The target is human caspase recruitment domain protein 4, also called NOD1, an innate immune sensor represented here by its helical recruitment domain. The binder is an antibody Fv, numbered sequentially along each chain. All structures and binding outcomes described here are computed, not measured.

Target: GSSGSSGHPHIQLLKSNRELLVTHIRNTQCLVDNLLKNDYFSAEDAEIVCACPTQPDKVRKILDLVQSKGEEVSEFFLYLLQQLADAYVDLRPWLLEIGFSSGPSSG

Starting Fv: VH: QVQLVQSGAELKKPGSSVKVSCKASGYTLTKYSLNWVKQAPGQGLEWIGRIRTKDNFTHYNQDFKDKATLTVDKSTNTAYMELSSLRSEDTAVYYCARLGLWKYGDWGQGTLVTVSS VL: DIQMTQSPSTLSASVGDRVTITCKASENLLNFLSWYQQKPGKAPKLLIYGASKLQTGVPSRFSGSGSGTDFTLTISSLQPDDFATYYCGQTYFLPYTFGQGTKVEVK

Computed backbone of the complex, before any changes:
Amino acid sequence: GSSGSSGHPHIQLLKSNRELLVTHIRNTQCLVDNLLKNDYFSAEDAEIVCACPTQPDKVRKILDLVQSKGEEVSEFFLYLLQQLADAYVDLRPWLLEIGFSSGPSSG
Amino acid sequence: QVQLVQSGAELKKPGSSVKVSCKASGYTLTKYSLNWVKQAPGQGLEWIGRIRTKDNFTHYNQDFKDKATLTVDKSTNTAYMELSSLRSEDTAVYYCARLGLWKYGDWGQGTLVTVSS
Amino acid sequence: DIQMTQSPSTLSASVGDRVTITCKASENLLNFLSWYQQKPGKAPKLLIYGASKLQTGVPSRFSGSGSGTDFTLTISSLQPDDFATYYCGQTYFLPYTFGQGTKVEVK
């Protein structure tokens, strides 16, 4: 069996690709708005991100918050990036490479 | 394999309370949330709430915020829903469910709660 | 709250028929739409997730299509086991909501 089933694979995926995400995510408001819809982010979380002075800092804060909220929120975040791939064109090759899609087609 | 096993049927009088259990196996309630759903006789599905223990958030449908209380016992990986001040319209089958972000769709077998005088 | 409207409410069909059920959401759900089958006295069973992805163990005669606000469940050739009530459900917005159900019954 895989030892990954006992861990946090989606959190680890975000951690392992942090610099790629920071470099290529250029629209943070769209992500925050979507995280608010399912109450994965609170209004306070959104304000914390908004207060960050630069776009890379906003992305870092989003990633920190998402990871701290656990595996479920991290999985949602990755799925959200895939669903909004037209807004995140620079991430498309990576999203395809990791096989993160809306189902077992990645396997 | 994920399984959600609920406690048995309950017959209750108006004004009393009931606590329904849902034991999860194959995943941990500390990593993924658990949802509760009501289905009154002959009716559709109505979401009651979601409990996420990682960040201690419980989210209730507004219609149930004064009716239902959701808790989790991490040591037994068991979720509970308590319904208070029972009335006849609370008669329903209550399900615990892992409502998926995408691929998750595990449901308990349901617990019938009957409220009658 | 997101309203989920299914059509039709009741459908009479014969074994072998192609059955189509629609679900309309009051807001854009992206692909966060699931289809469930429920038989009397049983818990709902997930058929389709992510609008179009077939759950493991579900027969290939079931398919889902659509995105955004308009979604369709299709049974390509109705079998005796398929007489049941079908629900769409969304997990994109809180509160989570379900359609009112479509009962597929023997003609």
């Amino acid at each position: 069996g895989s030892s990954g089933s006992s861990g946090h694979p989606h959190i680890q995926l975000l951690k392992s690709n942090r610099e790629l995400l920071v470099t290529h995510i250029r629209n943070t408001q769209c992500l925050v708005d979507n995280l608010l819809k399912n109450d994965y982010f609170s209004a306070e979380d959104a304000e914390i991100v908004c207060a960050c002075p630069t776009q890379p800092d906003k992305v870092r804060k989003i990633l920190d918050l998402v990871q701290s909220k656990g595996e479920e929120v991290s999985e949602f975040f990755l799925y959200l990036l895939q669903q909004l791939a037209d807004a995140y064109v620079d991430l498309r090759p990576w999203l395809l490479e990791i096989g993160f899609s809306s189902g077992p087609s990645s396997g | 394999q994920v399984q959600l096993v609920q406690s048995g049927a309950e017959l209750k009088k108006p004004g009393s309370s009931v606590k329904v259990s849902c034991k999860a196996s194959g995943y941990t309630l500390t990593k993924y949330s658990l949802n509760w759903v009501k289905q009154a006789p002959g009716q559709g599905l109505e979401w009651i709430g979601r409990i996420r223990t990682k960040d201690n958030f419980t989210h209730y449908n507004q219609d149930f915020k004064d009716k239902a209380t959701l808790t989790v016992d991490k040591s037994t990986n068991t979720a509970y829903m308590e319904l208070s001040s029972l009335r006849s319209e609370d008669t329903a089958v209550y399900y615990c469910a892992r409502l998926g972000l995408w691929k998750y769709g595990d449901w308990g077998q349901g617990t019938l709660v009957t409220v009658s005088s | 709250d997101i309203q989920m409207t299914q059509s039709p409410s009741t459908l009479s069909a014969s074994v072998g028929d192609r059955v189509t059920i629609t679900c309309k959401a009051s807001e854009n759900l992206l692909n966060f739409l699931s289809w469930y089958q429920q038989k009397p006295g049983k818990a709902p069973k997930l058929l389709i997730y992510g609008a179009s992805k077939l759950q493991t163990g579900v027969p290939s005669r079931f398919s889902g299509s659509g995105s955004g606000t308009d979604f369709t469940l299709t049974i390509s050739s109705l079998q005796p086991d398929d007489f049941a009530t079908y629900y769409c459900g969304q997990t994109y917005f809180l509160p989570y909501t379900f359609g009112q159900g479509t009962k597929v019954e023997v003609k």

The site is largely helical. It combines a polar stretch (K37 to Y40), an acidic patch (E71, E72, E75) and a more hydrophobic face (F76, Y79, L84). Each round modifies the parent sequence, the best design so far.

## Round 1

Heavy-chain K31N replaces a lysine touching target G7 and H8, and light-chain L94Y a leucine resting against target N38 and D39. The variant's predicted engagement with the target fades sharply. No reliable pose emerges. Tyrosine may crowd the D39 loop, though either replacement could be responsible.

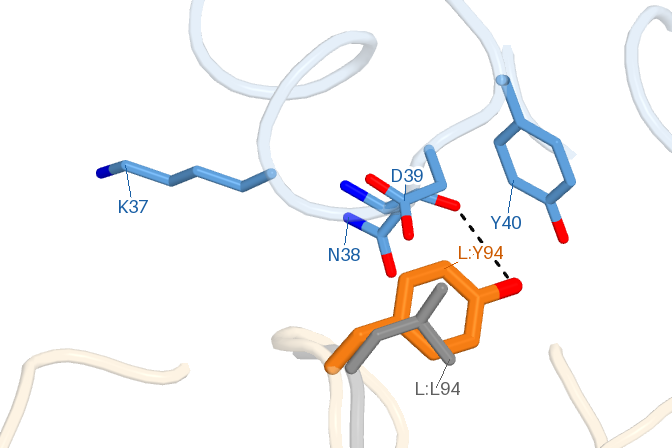
Light-chain L94Y beside target K37 to Y40, with the old side chain gray, the new one orange and target residues blue. Here and below, any dashes link polar atoms that lie close in one sampled model; a bond that most other predictions lack is treated as absent in the text.

## Round 2

Heavy-chain W102T removes a tryptophan that hydrogen-bonds to target E75 and lies against Y79 and F100. Light-chain Y92L removes a tyrosine that bonds to target N34 and touches K37. For predicted binding, the pair is beneficial, and both enter the parent sequence. Threonine meets E75, while leucine keeps K37 and reaches F76. Smaller side chains may seat better, but their contributions cannot be separated.

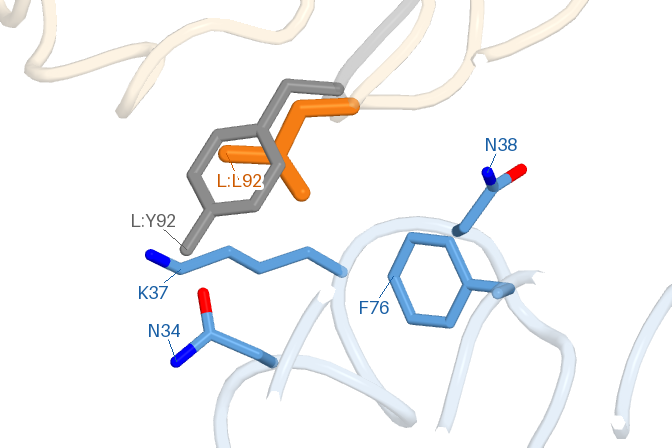
Light-chain Y92L near target N34, K37, N38 and F76.

## Round 3

Heavy-chain R50Q and Y104K accompany light-chain F93I and Y96V. The arginine hydrogen-bonds to the side chain and backbone of target N38, while the others touch target E75 (faintly), K37 and N38, respectively. This binder is predicted to bind far more weakly than the parent. Its placement is uncertain, possibly because both chains give up support for N38.

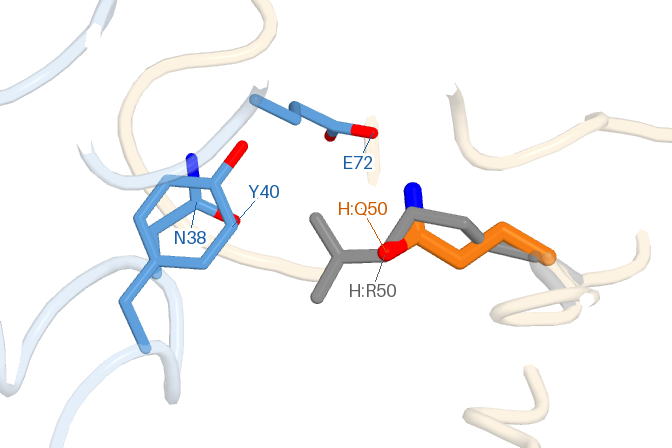
Heavy-chain R50Q, overlaid on the parent pose, near target N38, Y40 and E72.

## Round 4

Heavy-chain R50T alone replaces the arginine bonded to target N38. Against the parent, the variant loses heavily on predicted affinity. No dependable pose remains, suggesting that arginine's long reach and hydrogen-bond donors anchor the complex.

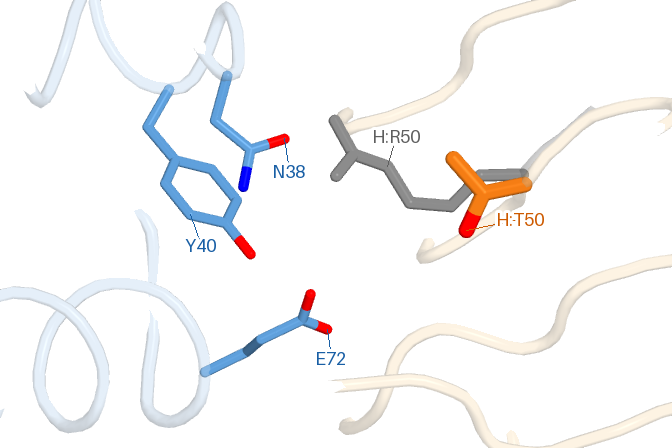
Heavy-chain R50T, overlaid on the parent pose, near target N38, Y40 and E72.

## Round 5

Light-chain G50R replaces a glycine grazing target Y79, and light-chain F93L a phenylalanine against target K37. Engagement likely remains steady, and the parent stays. Arginine lies against Y79 and leucine keeps K37, but light-chain N31 loses a hydrogen bond to target Q83, perhaps offsetting any gain.

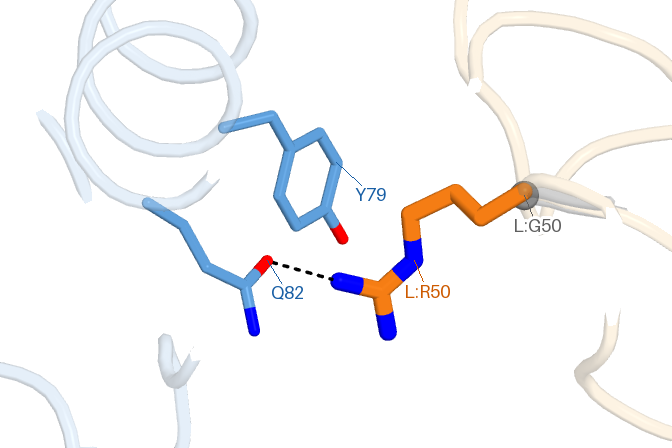
Light-chain G50R near target Y79 and Q82.

## Round 6

Light-chain L30Y enlarges a residue resting on target Q83. The replacement is very harmful to predicted binding. Tyrosine meets target L84, the pose shifts, and light-chain L92 leaves target K37. The ring is probably too bulky here.

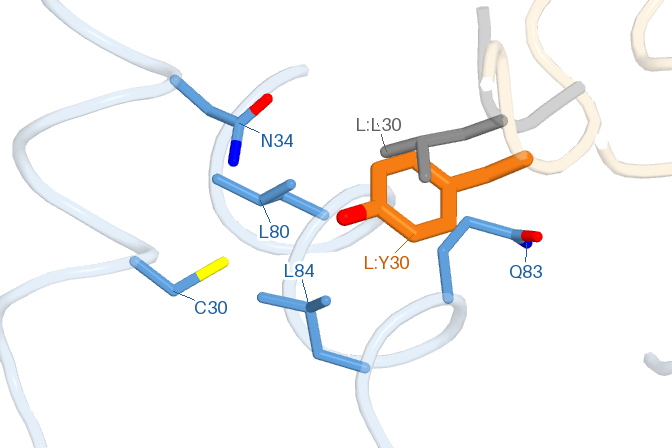
Light-chain L30Y near target C30, N34, L80, Q83 and L84.

## Round 7

Heavy-chain T30D changes a residue with no consistent target contact. This binder is predicted to bind more strongly and becomes the parent. Aspartate makes no lasting contact either, but heavy-chain K31, Y32 and R50 gain packing against target H8, E71 and Y40, respectively. The effect appears indirect, perhaps through loop positioning.

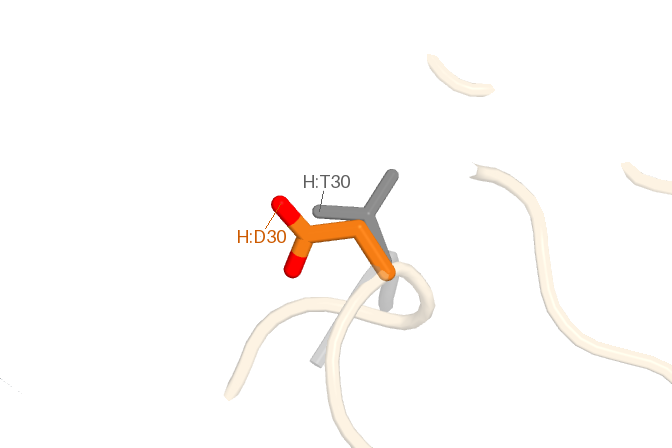
Heavy-chain T30D, with no target residue close enough to draw.

## Round 8

Heavy-chain R50K, R52D and F57L join light-chain Y96F. On the target, the first arginine holds N38 and Y40, the second binds the K69 backbone and E72, the phenylalanine covers Y40 and V73, and the tyrosine grazes N38 and Y40. Against the parent, the variant loses badly on predicted affinity. The model cannot place it confidently. Lysine may not reproduce arginine's bonds, and aspartate could repel E72.

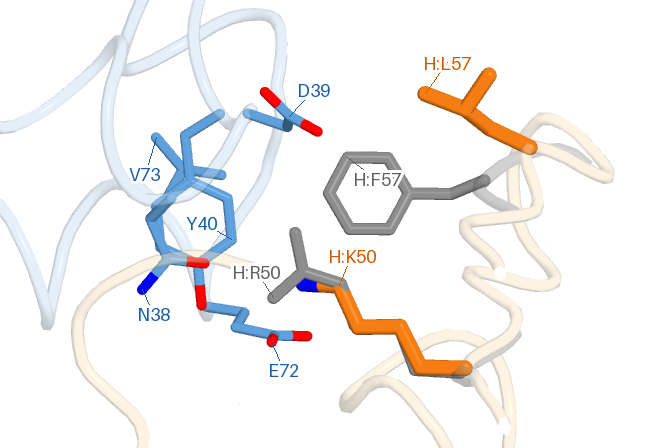
Heavy-chain R50K and F57L, overlaid on the parent pose, near target N38, D39, Y40, E72 and V73.

## Round 9

Heavy-chain K31D and L101V accompany light-chain L94T and Y96L. On the target, the lysine contacts G7 and H8, the heavy-chain leucine E72, E75, F76 and Y79, the light-chain leucine K37 to D39, and the tyrosine, faintly, N38 and Y40. Predicted engagement holds steady, so none is kept. Aspartate bonds to H8 and threonine to D39 and the K37 backbone, but valine retains only F76 and the new leucine makes no stable contact. Gains and losses may cancel.

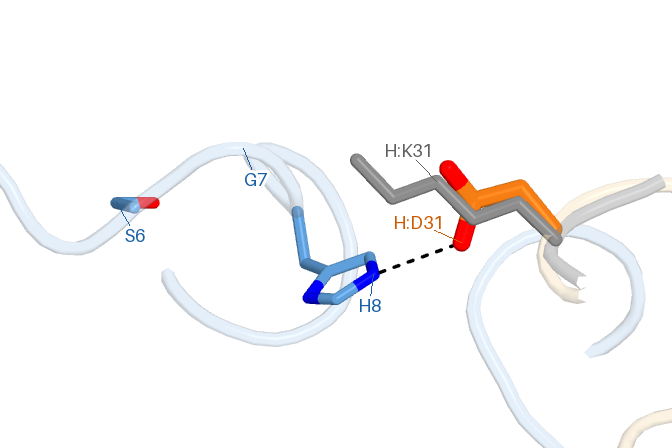
Heavy-chain K31D near target S6, G7 and H8.

## Round 10

Heavy-chain Y104G removes a ring brushing target E75. Light-chain L92T replaces a leucine that touches target K37 and F76 and bonds to N38 through its backbone. For predicted binding, the pair is severely harmful. Glycine makes no steady contact, threonine keeps only F76, and the pose moves, costing heavy-chain R50 a bond to N38. Lost packing or a floppier loop could be responsible.

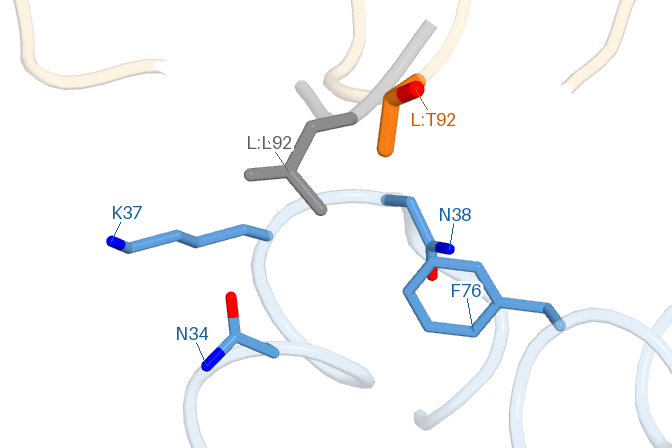
Light-chain L92T near target N34, K37, N38 and F76.

## Round 11

Heavy-chain K31D and F57T join light-chain K53N and L92Y. The outgoing residues respectively contact target G7 and H8; Y40 and V73; Y79 and S101, faintly; and K37, N38 and F76. This binder is predicted to bind about as strongly as the parent, which stays. Aspartate bonds to H8 and tyrosine to target N34 and K37, perhaps compensating for threonine's lost packing, while asparagine remains peripheral.

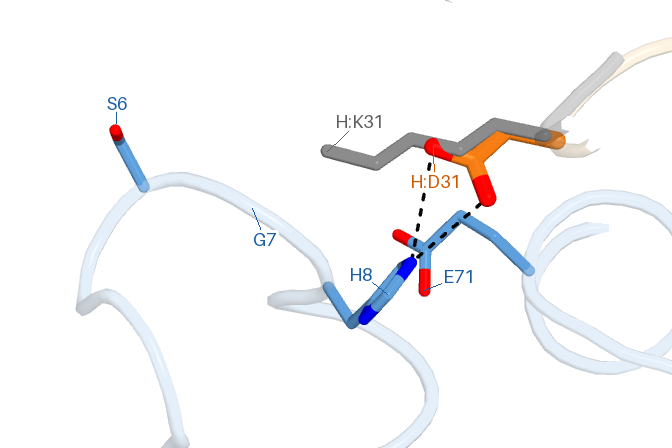
Heavy-chain K31D near target S6, G7, H8 and E71.

## Round 12

Light-chain F93Q replaces the ring against target K37. The variant ties with the parent on predicted affinity and is set aside. Glutamine also lies along K37, suggesting that this contact needs no aromatic ring.

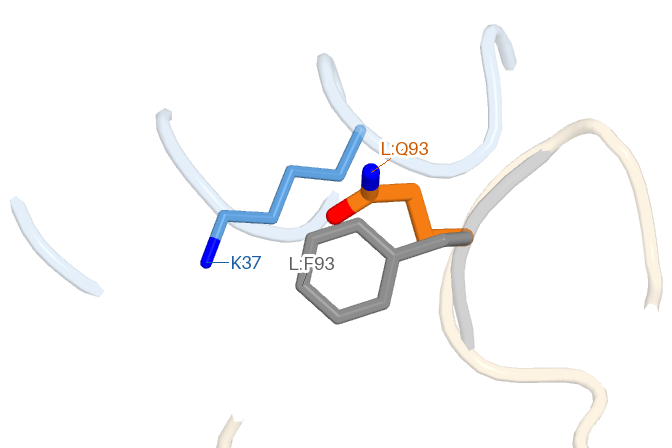
Light-chain F93Q beside target K37.

## Round 13

Heavy-chain K31D alone reverses the charge beside target G7 and H8. Engagement likely stays level, and the parent is retained. Aspartate bonds to H8, touches target E71 and makes a backbone bond with E72, while heavy-chain K103 loses its salt bridge to target E75. Either charge seems acceptable here.

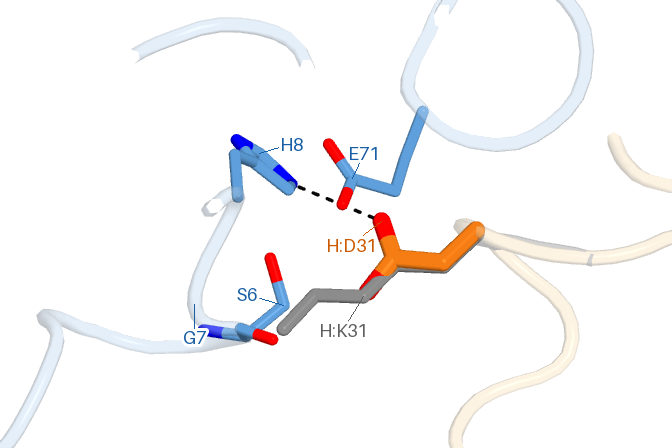
Heavy-chain K31D, as a single replacement, near target S6, G7, H8 and E71.

## Round 14

Heavy-chain Y32P and S33K accompany light-chain S52F and Y96E. The heavy-chain tyrosine contacts target E71, E72 and E75, and its neighboring serine hydrogen-bonds to E72. The light-chain residues only skim target S106, N38 and Y40. The combination is highly harmful to predicted binding. No convincing pose forms. Proline and a long lysine may disrupt the loop holding E72, though neither is tested alone.

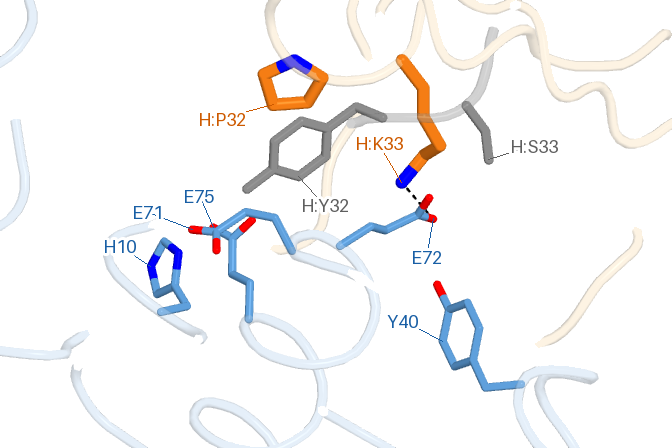
Heavy-chain S33K and Y32P, overlaid on the parent pose, near target H10, Y40, E71, E72 and E75.

## Round 15

Heavy-chain Y32W and Y104L join light-chain S52P and F93Y. The first tyrosine covers the target's acidic patch, the second grazes E75, the serine grazes S106, and the phenylalanine touches K37. This binder is expected to bind about as well as the parent and is not adopted. Tryptophan still covers the patch, the new tyrosine bonds to K37, and leucine and proline make no steady contact. The main packing apparently survives.

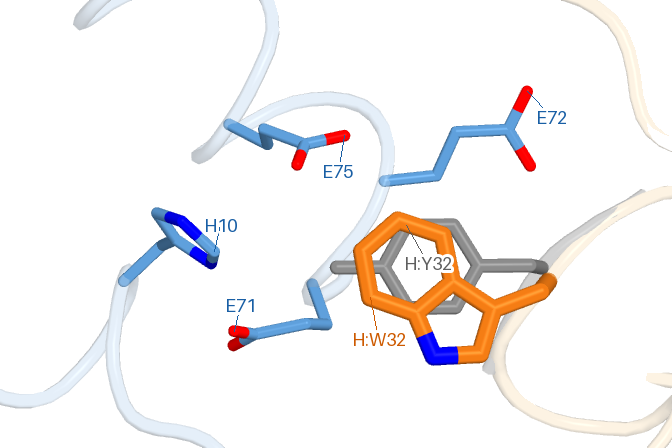
Heavy-chain Y32W near target H10, E71, E72 and E75.

## Round 16

Heavy-chain L101V shortens a residue against target E72, E75, F76 and Y79. Light-chain F32I, F93Q and L94T replace residues touching target F76 and Y79, K37, and K37 to D39, respectively. Against the parent, the variant wins on predicted affinity, and all four are kept. Valine retains E75, F76 and Y79, isoleucine Y79, and glutamine K37. Threonine adds hydrogen bonds to D39 and the K37 backbone, and light-chain Y96 bonds to target N38. Better polar matching may help, but L94T also appears in a tie, and no single replacement can take the credit.

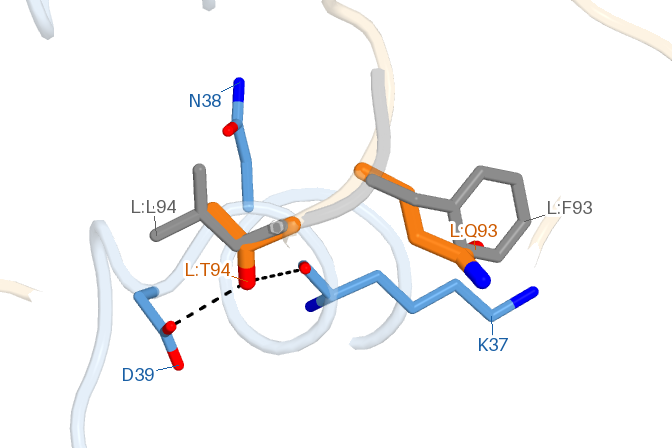
Light-chain L94T and F93Q near target K37, N38 and D39.

## Round 17

Heavy-chain Y32F changes the ring against target E71 and E72, and heavy-chain R50L the arginine holding target N38 and Y40. Predicted engagement fades sharply. The pose shifts, phenylalanine only brushes E72, and leucine has no stable partner. Leucine's inability to hydrogen-bond through its side chain is a plausible cause, consistent with round 4.

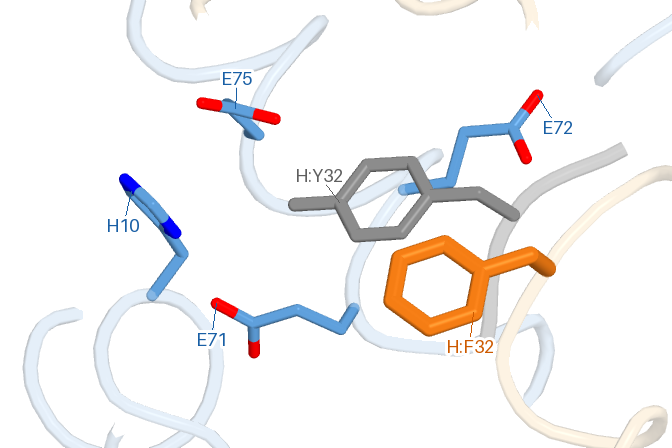
Heavy-chain Y32F near target H10, E71, E72 and E75.

## What the target favors

The best design comes from round 16 and is predicted to bind far better than the start, with a confidently modelled interface. It carries heavy-chain T30D, L101V and W102T and light-chain F32I, Y92L, F93Q and L94T.

Final Fv: VH: QVQLVQSGAELKKPGSSVKVSCKASGYTLDKYSLNWVKQAPGQGLEWIGRIRTKDNFTHYNQDFKDKATLTVDKSTNTAYMELSSLRSEDTAVYYCARLGVTKYGDWGQGTLVTVSS VL: DIQMTQSPSTLSASVGDRVTITCKASENLLNILSWYQQKPGKAPKLLIYGASKLQTGVPSRFSGSGSGTDFTLTISSLQPDDFATYYCGQTLQTPYTFGQGTKVEVK

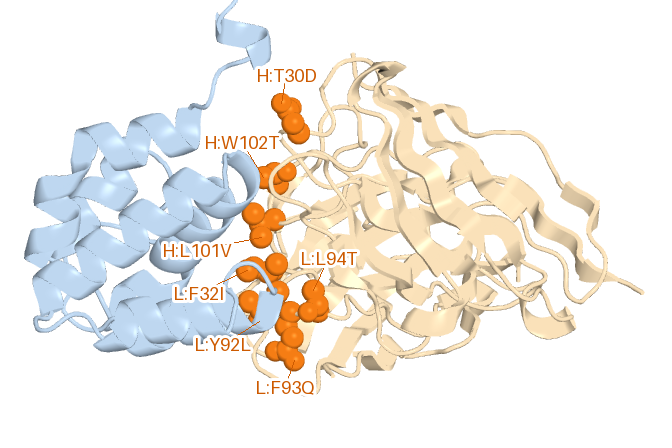
The final complex, with the target pale blue, the binder pale orange and side chains that differ from the start as orange spheres.

The predictions favor hydrogen bonding around target N38 and D39, supplied by heavy-chain R50 and H59 and light-chain T91, L92, T94 and Y96. Target E72 suits a small hydrogen-bonding residue at heavy-chain 33, with an aromatic neighbor at 32. The face around target F76 and Y79 suits modest aliphatic side chains at heavy-chain 101 and light-chain 32 and 92, with threonine at heavy-chain 102, although these were adopted in combinations. Aspartate at heavy-chain 30 helps without direct contact, while heavy-chain 31 and light-chain 93 tolerate varied chemistry.

The predictions argue most consistently against replacing heavy-chain R50, since every variant lacking it fares far worse. They also disfavor a bulky ring at light-chain 30 and, less certainly, drastic changes to the heavy-chain loop that holds target E72.